# Reshaping an antibody Fv against YbaB

The target was the nucleoid-associated protein YbaB from Mycobacteriaceae.

Target sequence: MTTPTTTANPAAAAALKANDAMLGLIYDWIEEAEEFLSSGDDDDDVIVVHDSRGRLIDLDVREGLQRELTVDELNDQINAALGDNAERARKGIDAISERLFQRCAELIPEELRKHPVADQLSAAMKGQRG

Starting Fv, numbered sequentially along each chain: VH: QVQLQESGPGLVKPSETLSLTCTVSGFSSGIFWIHWVRQAPGKGLEWLGVISSSGDANYNTPFTSRLTISVDTSKNQFSLKLSSVTAADTAVYYCARFGPRGQGHWGQGTLVTVSS VL: EIVLTQSPDFQSVTPKEKVTITCRASQSVRKKLHWYQQKPDQSPKLLIKHANELQSGIPSRFSGSGSGTDFTLTINSLEAEDAATYYCQQTFRKPRTFGQGTKLEIK

A model of the two together, with the target as the first chain:
């Protein structure tokens, strides 16, 4: 042989099918990331909207807020809202990526799951976080 | 117009997990935040926590160990789970969007009774 | 946590009289103080947001004032349908908090 075609070898066929499914998941991830937005709470005085790349999409200041605050206080609120929402955006895109990794790990064929890399990927996909 | 509706079982046994769903409809596009508030019979309003439609959540401090709030964006459904319940958790549970931009929309509330 | 203390807890009032309810915050909430009305077996209904902004569909006999720590809800010429429990709420910081409530009854 000793080298059957990929369609004749059950393990090779399963690996090709898993790879095709993973490519589909990657395209789904790209679309989800491109549509992602993060925003502050509806009841906040300053609301900031970011996209997945951290670009500023919108900045909304409640009407009349500038008459309630000093210039320094208003600047502080705007900067805090920008920083808070940038962090929220980072957390959001990380969560989207984590779901991709988990779904890809679920597609790993049984033959490959006993490999040390699969164990490391599974542990990472379980969200080893504080 | 935004509409919110709570649903879930009305009776939960002590030590078990209370599980509720808030279904949101009639909203415009964008990110929004759903707050959870409860009211024990004859008592005042108690804020439990909040979650965004993108999954960012904050909890009131007494509940951080027992409360989980989550969202299923494909269904516009927000879930609340409160573990290890006691009679003190008997209340009407509300989901809400607060002002100034959320216009103060509240669901009708659902009574959950914790009883053996 | 910002504690809101309402006064009075309960008041029995003659129709057409003026009613004043106060809310004191344990620290400044600027104008992020809102008033709700709740009738038995109903959800809270927003009356006033940002201390003094009367909501659409709410009668003009309701008004609000205050900033910082001391806030007032006023009902000019009380009507029978105004019998309810009234709550203040702050949204300046999380956790969002409510006052303990003020129950109004009609004599």
């Amino acid at each position: 042989m000793t080298t059957p075609t990929t369609t004749a070898n059950p393990a090779a066929a399963a690996a090709l099918k898993a790879n095709d499914a993973m490519l589909g998941l990657i395209y789904d991830w790209i679309e989800e990331a491109e549509e992602f937005l993060s925003s502050g709470d509806d009841d906040d005085d300053v609301i900031v909207v970011h996209d997945s790349r951290g670009r500023l999409i919108d900045l909304d200041v409640r009407e009349g807020l500038q008459r309630e605050l000093t210039v320094d206080e208003l600047n502080d609120q705007i900067n805090a809202a920008l920083g808070d929402n940038a962090e929220r955006a980072r957390k959001g895109i990380d969560a989207i990526s984590e779901r991709l990794f988990q779904r890809c790990a679920e597609l790993i064929p049984e033959e490959l799951r006993k490999h040390p890399v699969a164990d490391q990927l599974s542990a990472a996909m379980k969200g080893q976080r504080g | 117009q935004v509409q919110l509706q709570e649903s879930g079982p009305g009776l939960v046994k002590p030590s078990e997990t209370l599980s509720l769903t808030c279904t949101v409809s009639g909203f415009s596009s964008g990110i929004f935040w759903i707050h959870w508030v409860r009211q024990a019979p004859g008592k005042g309003l108690e804020w439990l926590g909040v979650i965004s439609s993108s999954g960012d959540a904050n909890y009131n401090t007494p509940f951080t160990s027992r409360l989980t709030i989550s969202v299923d964006t494909s269904k516009n459904q927000f879930s609340l789970k409160l573990s290890s319940v006691t009679a003190a958790d008997t209340a009407v549970y509300y989901c809400a969007r607060f002002g100034p931009r959320g216009q103060g929309h509240w669901g009708q509330g659902t009574l959950v009774t914790v009883s053996s | 946590e910002i504690v809101l203390t309402q006064s009075p807890d309960f008041q029995s009032v003659t129709p057409k009289e003026k009613v004043t309810i106060t809310c004191r915050a344990s620290q400044s909430v600027r104008k992020k103080l809102h008033w709700y009305q709740q009738k038995p077996d109903q959800s809270p209904k927003l009356l006033i947001k940002h201390a003094n902004e009367l909501q659409s569909g709410i009668p003009s006999r309701f008004s609000g004032s205050g900033s910082g720590t001391d806030f007032t809800l006023t009902i000019n010429s009380l009507e029978a349908e105004d019998a309810a429990t009234y709550y203040c709420q702050q949204t300046f910081r999380k956790p969002r908090t409510f006052g303990q409530g003020t129950k109004l009854e009609i004599k």

Nothing was measured in the laboratory: all structures and effects on binding were computed predictions.

## CDR-H3, CDR-H1 and CDR-L1

The first mutant combined heavy-chain I31V, F32I and P100R, and predicted affinity rose. In CDR-H3, Pro100 had rested against target Asp43. Arg100 instead formed a salt bridge with target Asp60, hydrogen-bonded to the Asp44 and Asp60 backbones and lay against Ile47 and Arg62, taking over some contacts from heavy-chain Arg101. A long cation plausibly suited this acidic patch, but the two CDR-H1 mutations, which shed contacts, may also have contributed. This mutant became the parent sequence.

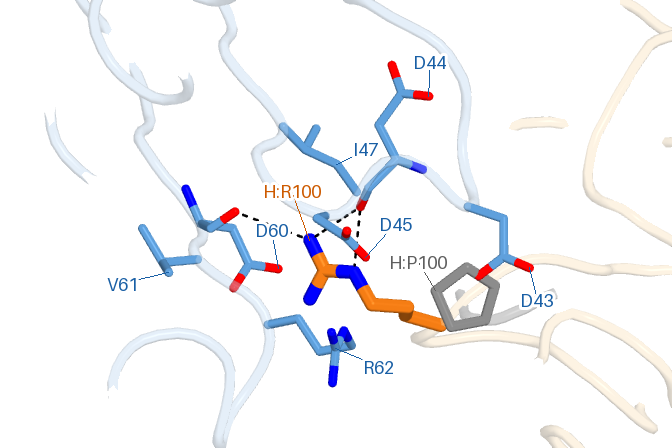
Heavy-chain P100R near target Asp44, Ile47, Asp60 and Arg62, with the old side chain gray, the new orange and target residues blue. In every panel, a dashed line is a polar contact in that particular model; some don't hold up in repeat predictions, and the text doesn't count them.

Light-chain K31S, in CDR-L1, was predicted to impair binding and was dropped. Neither side chain touched the target consistently, so the contacts offered no explanation.

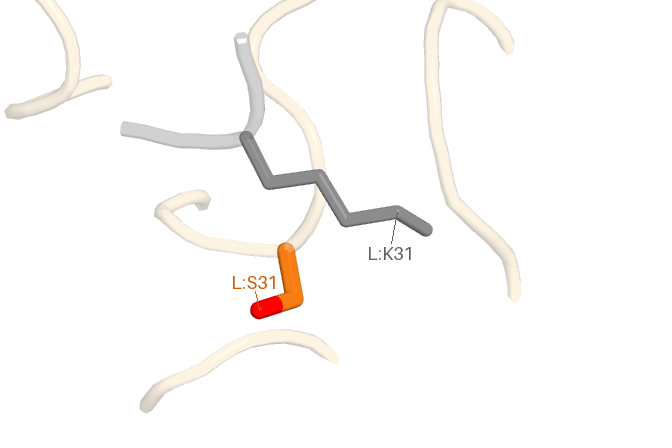
Light-chain K31S, with no target residue near enough to draw.

With heavy-chain F98Y and R100Y plus light-chain K32L, predicted affinity fell. Tyr100 lost the salt bridge to target Asp60, Leu32 lost the one to Asp45, and both gave up backbone hydrogen bonds. Tyr98, like phenylalanine, only grazed target Asp42. The binder also shifted, perhaps for lack of two charged anchors. The parent sequence stayed.

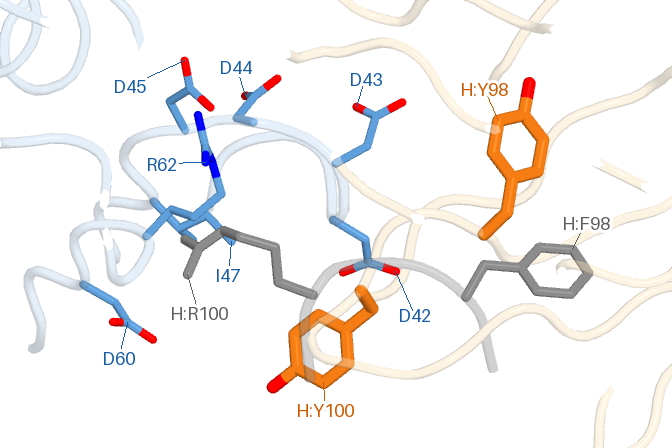
Heavy-chain R100Y and F98Y near target Asp42, Asp44 and Asp60.

Light-chain K32R left predicted affinity about level and was not kept. Arginine preserved the hydrogen bond to the target Asp43 backbone but formed salt bridges with Asp43 and Asp44 instead of Asp45, apparently an even exchange.

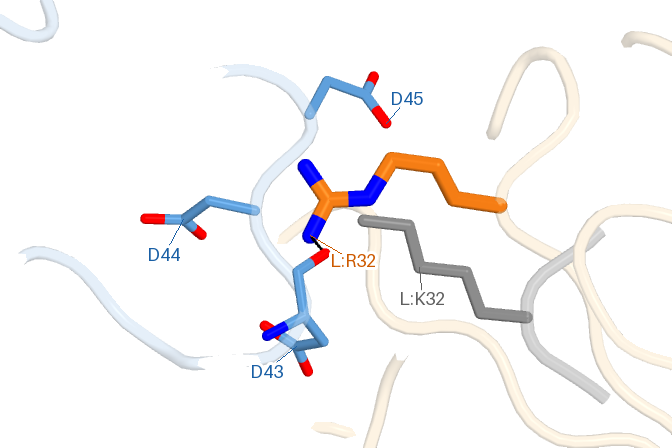
Light-chain K32R beside target Asp43, Asp44 and Asp45.

Heavy-chain G99E was predicted to boost binding and entered the parent sequence. The contacts did not explain why: both residues merely brushed target Asp42 and Asp43, and several interactions elsewhere disappeared. Replacing glycine may have restrained CDR-H3.

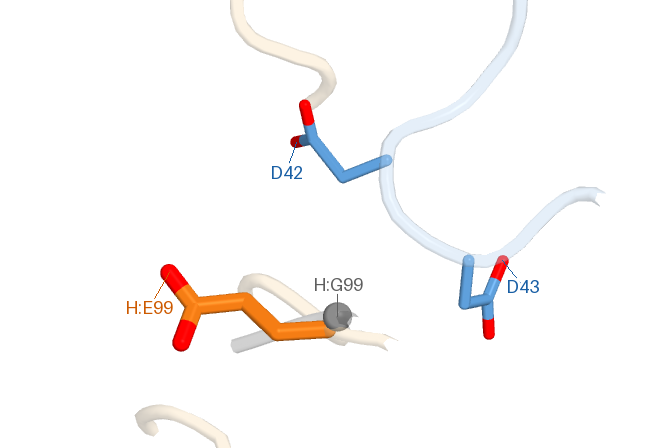
Heavy-chain G99E near target Asp42 and Asp43.

Combining heavy-chain S29D and E99P with light-chain K32R made little difference to predicted binding, and the parent sequence stood. Position 29 stayed clear of the target, Pro99 remained as peripheral as glutamate, and Arg32 reproduced lysine's contacts. This hinted that position 99 did not need a negative charge.

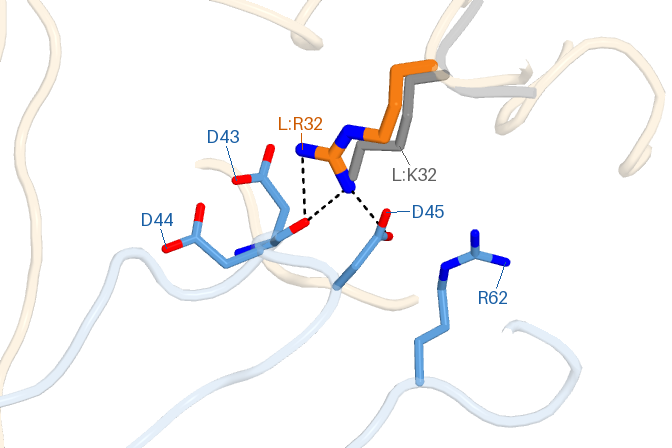
Light-chain K32R near target Asp43, Asp45 and Arg62.

Heavy-chain F98Y alone was predicted to diminish binding and was discarded. Either ring lay against target Asp43, but heavy-chain Trp33 lost a backbone hydrogen bond to target Asp42. The added hydroxyl gained no target partner and may have disturbed the neighboring loop.

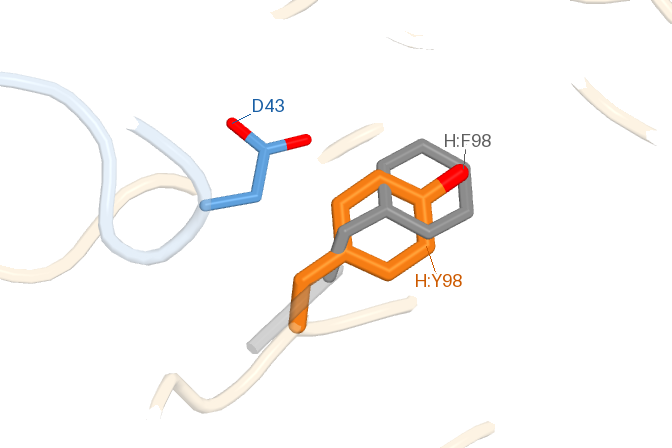
Heavy-chain F98Y beside target Asp43.

When heavy-chain F98R, E99Q and R100H were introduced together, predicted affinity decreased sharply. Arg98 gained a salt bridge to target Asp43, while Gln99 made little contact. His100 still touched target Ile47 and Arg62 and made a backbone bond with Asp42, but lacked arginine's Asp60 salt bridge and hydrogen-bond network. Positive charge seemingly could not just be moved along the loop. None of these mutations was kept.

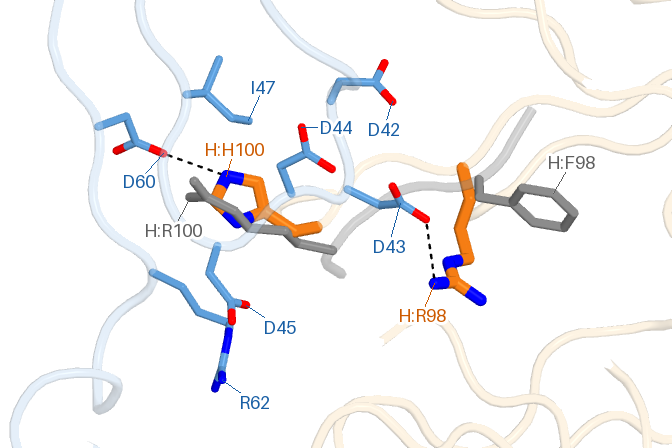
Heavy-chain R100H and F98R near target Asp43, Ile47 and Asp60.

Light-chain K31S, retried in the parent sequence that now carried heavy-chain Glu99, left predicted affinity essentially unchanged. Here Lys31 had leaned on target Glu68, and serine instead hydrogen-bonded to Arg62 and Glu68, possibly offsetting the loss. The same mutation thus fared differently in two backgrounds. Lysine stayed.

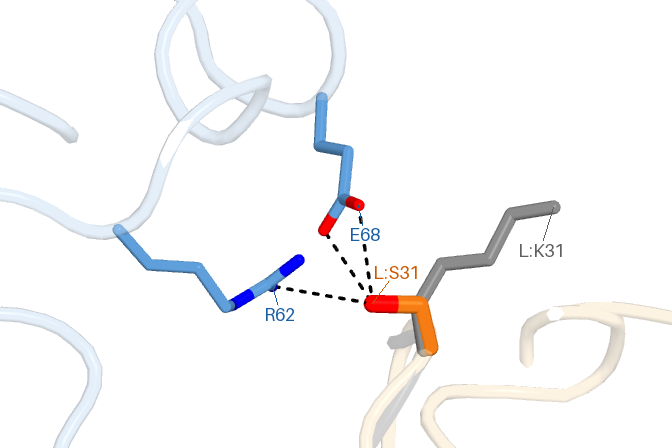
Light-chain K31S beside target Arg62 and Glu68.

The heavy-chain F98V and R100M mutant was predicted to impair binding and was set aside. Val98 no longer packed against target Asp43. Met100 did, but its uncharged side chain could not replace arginine's polar bonds. Heavy-chain Arg101 picked up hydrogen bonds to the target backbone, apparently without making up the difference.

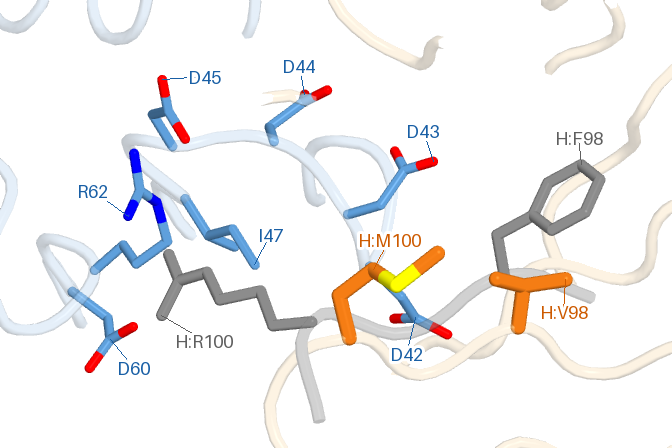
Heavy-chain R100M and F98V near target Asp42, Asp43 and Asp60.

After heavy-chain I32Q and R100Y, predicted affinity decreased. Position 32 had little target contact either way. In a shifted pose, Tyr100 met target Ile47 and Val49 and hydrogen-bonded to Asp58, leaving Asp60. Heavy-chain Trp33 lost bonds to target Gly40 and Asp42, and new CDR-H1 contacts seemingly did not compensate. Neither mutation was carried forward.

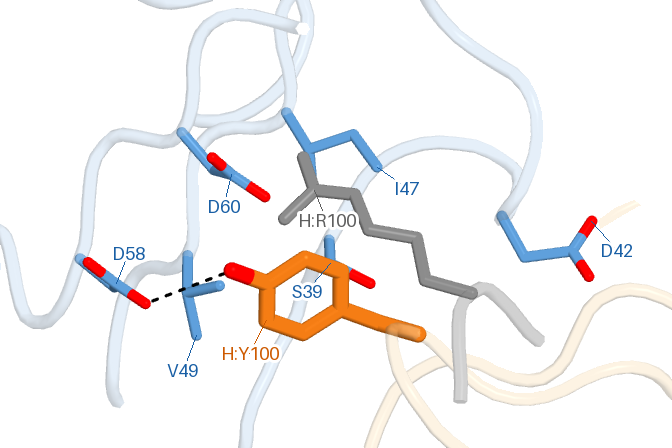
Heavy-chain R100Y near target Ile47, Val49 and Asp58, with the old binder overlaid on the new pose.

## CDR-L3, CDR-H2 and the target's acidic loop

Light-chain T91Q, in CDR-L3, had no clear effect on predicted affinity and was not adopted. Threonine had scarcely reached target Asp43, whereas glutamine hydrogen-bonded to its side chain and backbone. Such bonds may only repay the cost of stripping water from polar groups.

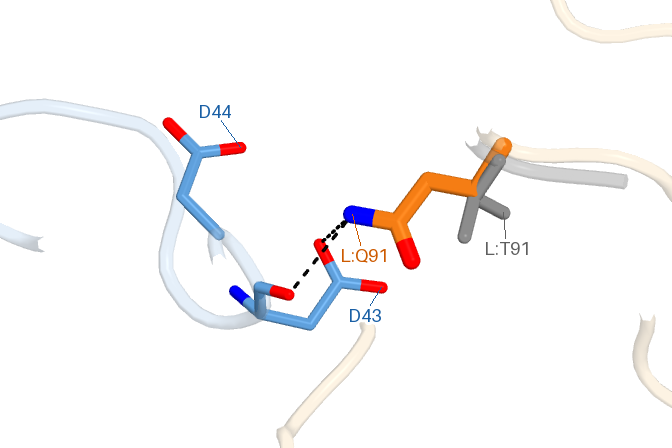
Light-chain T91Q beside target Asp43 and Asp44.

Heavy-chain W33F and R100P, together with light-chain K32N, were predicted to diminish binding greatly. Phe33 kept tryptophan's packing but, lacking the indole NH, made no hydrogen bonds to the target Ser39 and Gly40 backbones. Pro100 lost the salt bridge to target Asp60, and Asn32 held Asp45 by a hydrogen bond alone. The pose moved, and no single mutation could be blamed. The parent sequence was retained.

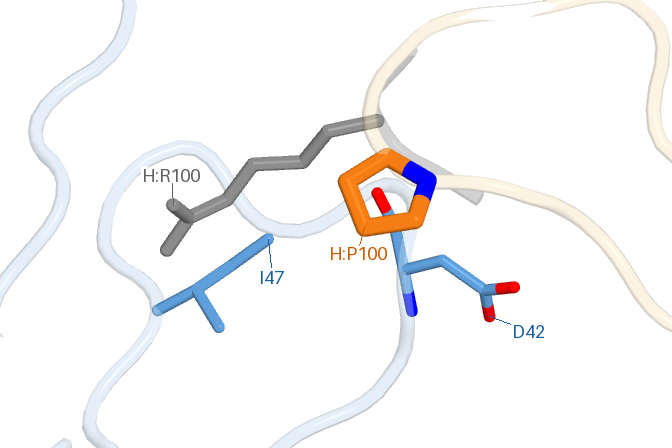
Heavy-chain R100P near target Asp42 and Ile47, with the old binder overlaid on the new pose.

With light-chain K32H and R96Q, predicted affinity fell steeply, and both were dropped. His32 hydrogen-bonded to target Asp45 where lysine had formed a salt bridge, and Gln96 lost arginine's bridges to Asp41 and Asp43. Removing two cations probably left this run of aspartates poorly matched, even though light-chain Lys94 regained a bridge to target Asp41.

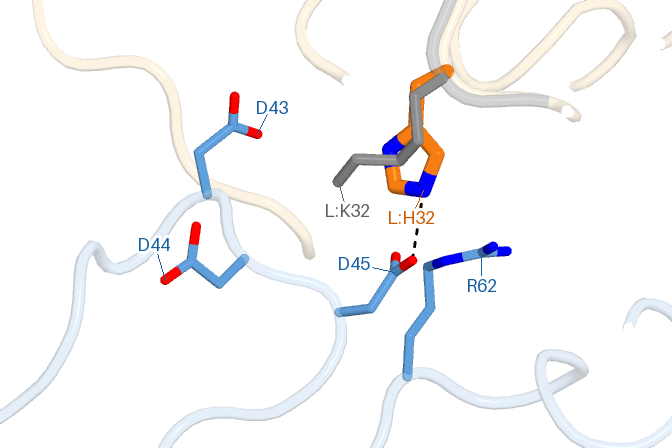
Light-chain K32H near target Asp43, Asp45 and Arg62.

Heavy-chain S54N paired with light-chain K32R was predicted to improve binding, and both were kept. In CDR-H2, Ser54 had only skimmed the target, whereas the longer Asn54 lay against target Phe36 and hydrogen-bonded to the Leu37 backbone. Arg32 kept lysine's bonds to target Asp43 and Asp45 without its close approach to the like-charged Arg62. K32R alone had been neutral in an earlier parent sequence, which hinted at a role for Asn54, but S54N was never tested separately.

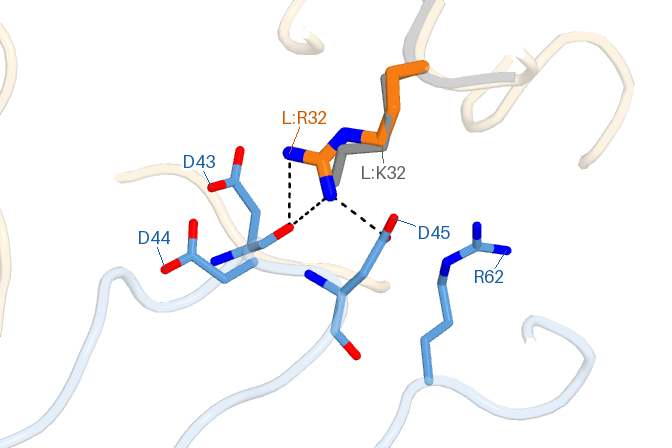
Light-chain K32R among target Asp43, Asp44, Asp45 and Arg62.

## The whole interface

The best design carried heavy-chain I31V, F32I, S54N, G99E and P100R with light-chain K32R. Its predicted affinity was far above the starting design's, and its interface was modelled with confidence.

Final Fv: VH: QVQLQESGPGLVKPSETLSLTCTVSGFSSGVIWIHWVRQAPGKGLEWLGVISSNGDANYNTPFTSRLTISVDTSKNQFSLKLSSVTAADTAVYYCARFERRGQGHWGQGTLVTVSS VL: EIVLTQSPDFQSVTPKEKVTITCRASQSVRKRLHWYQQKPDQSPKLLIKHANELQSGIPSRFSGSGSGTDFTLTINSLEAEDAATYYCQQTFRKPRTFGQGTKLEIK

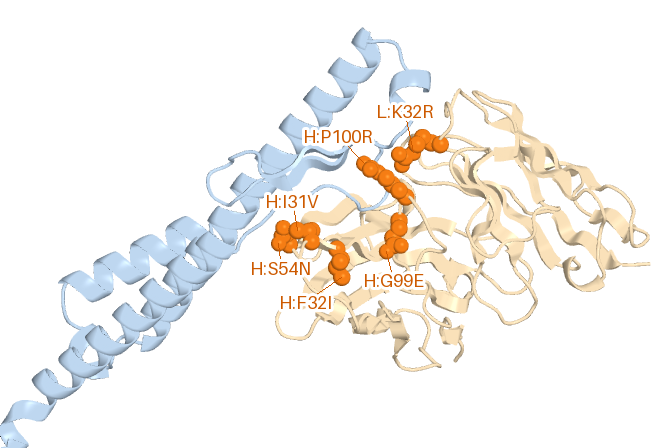
The final complex, with the target pale blue, the binder pale orange and mutated side chains as orange spheres.

The predictions favored well-placed cations around the target's Asp41–Asp45 loop and Asp60: heavy-chain Arg97 and Arg100, light-chain Arg96, and arginine or lysine at light-chain position 32. They also favored hydrogen-bond donors facing the target backbone, as with heavy-chain Trp33 and Asn54, along with heavy-chain Phe98 over tyrosine and Glu99 over glycine.

They argued against replacing heavy-chain Arg100 or neutralizing light-chain positions 32 and 96. Every mutant that did so lost predicted affinity, although each carried several mutations. Extra polar contacts alone, as at light-chain position 91, brought no predicted gain.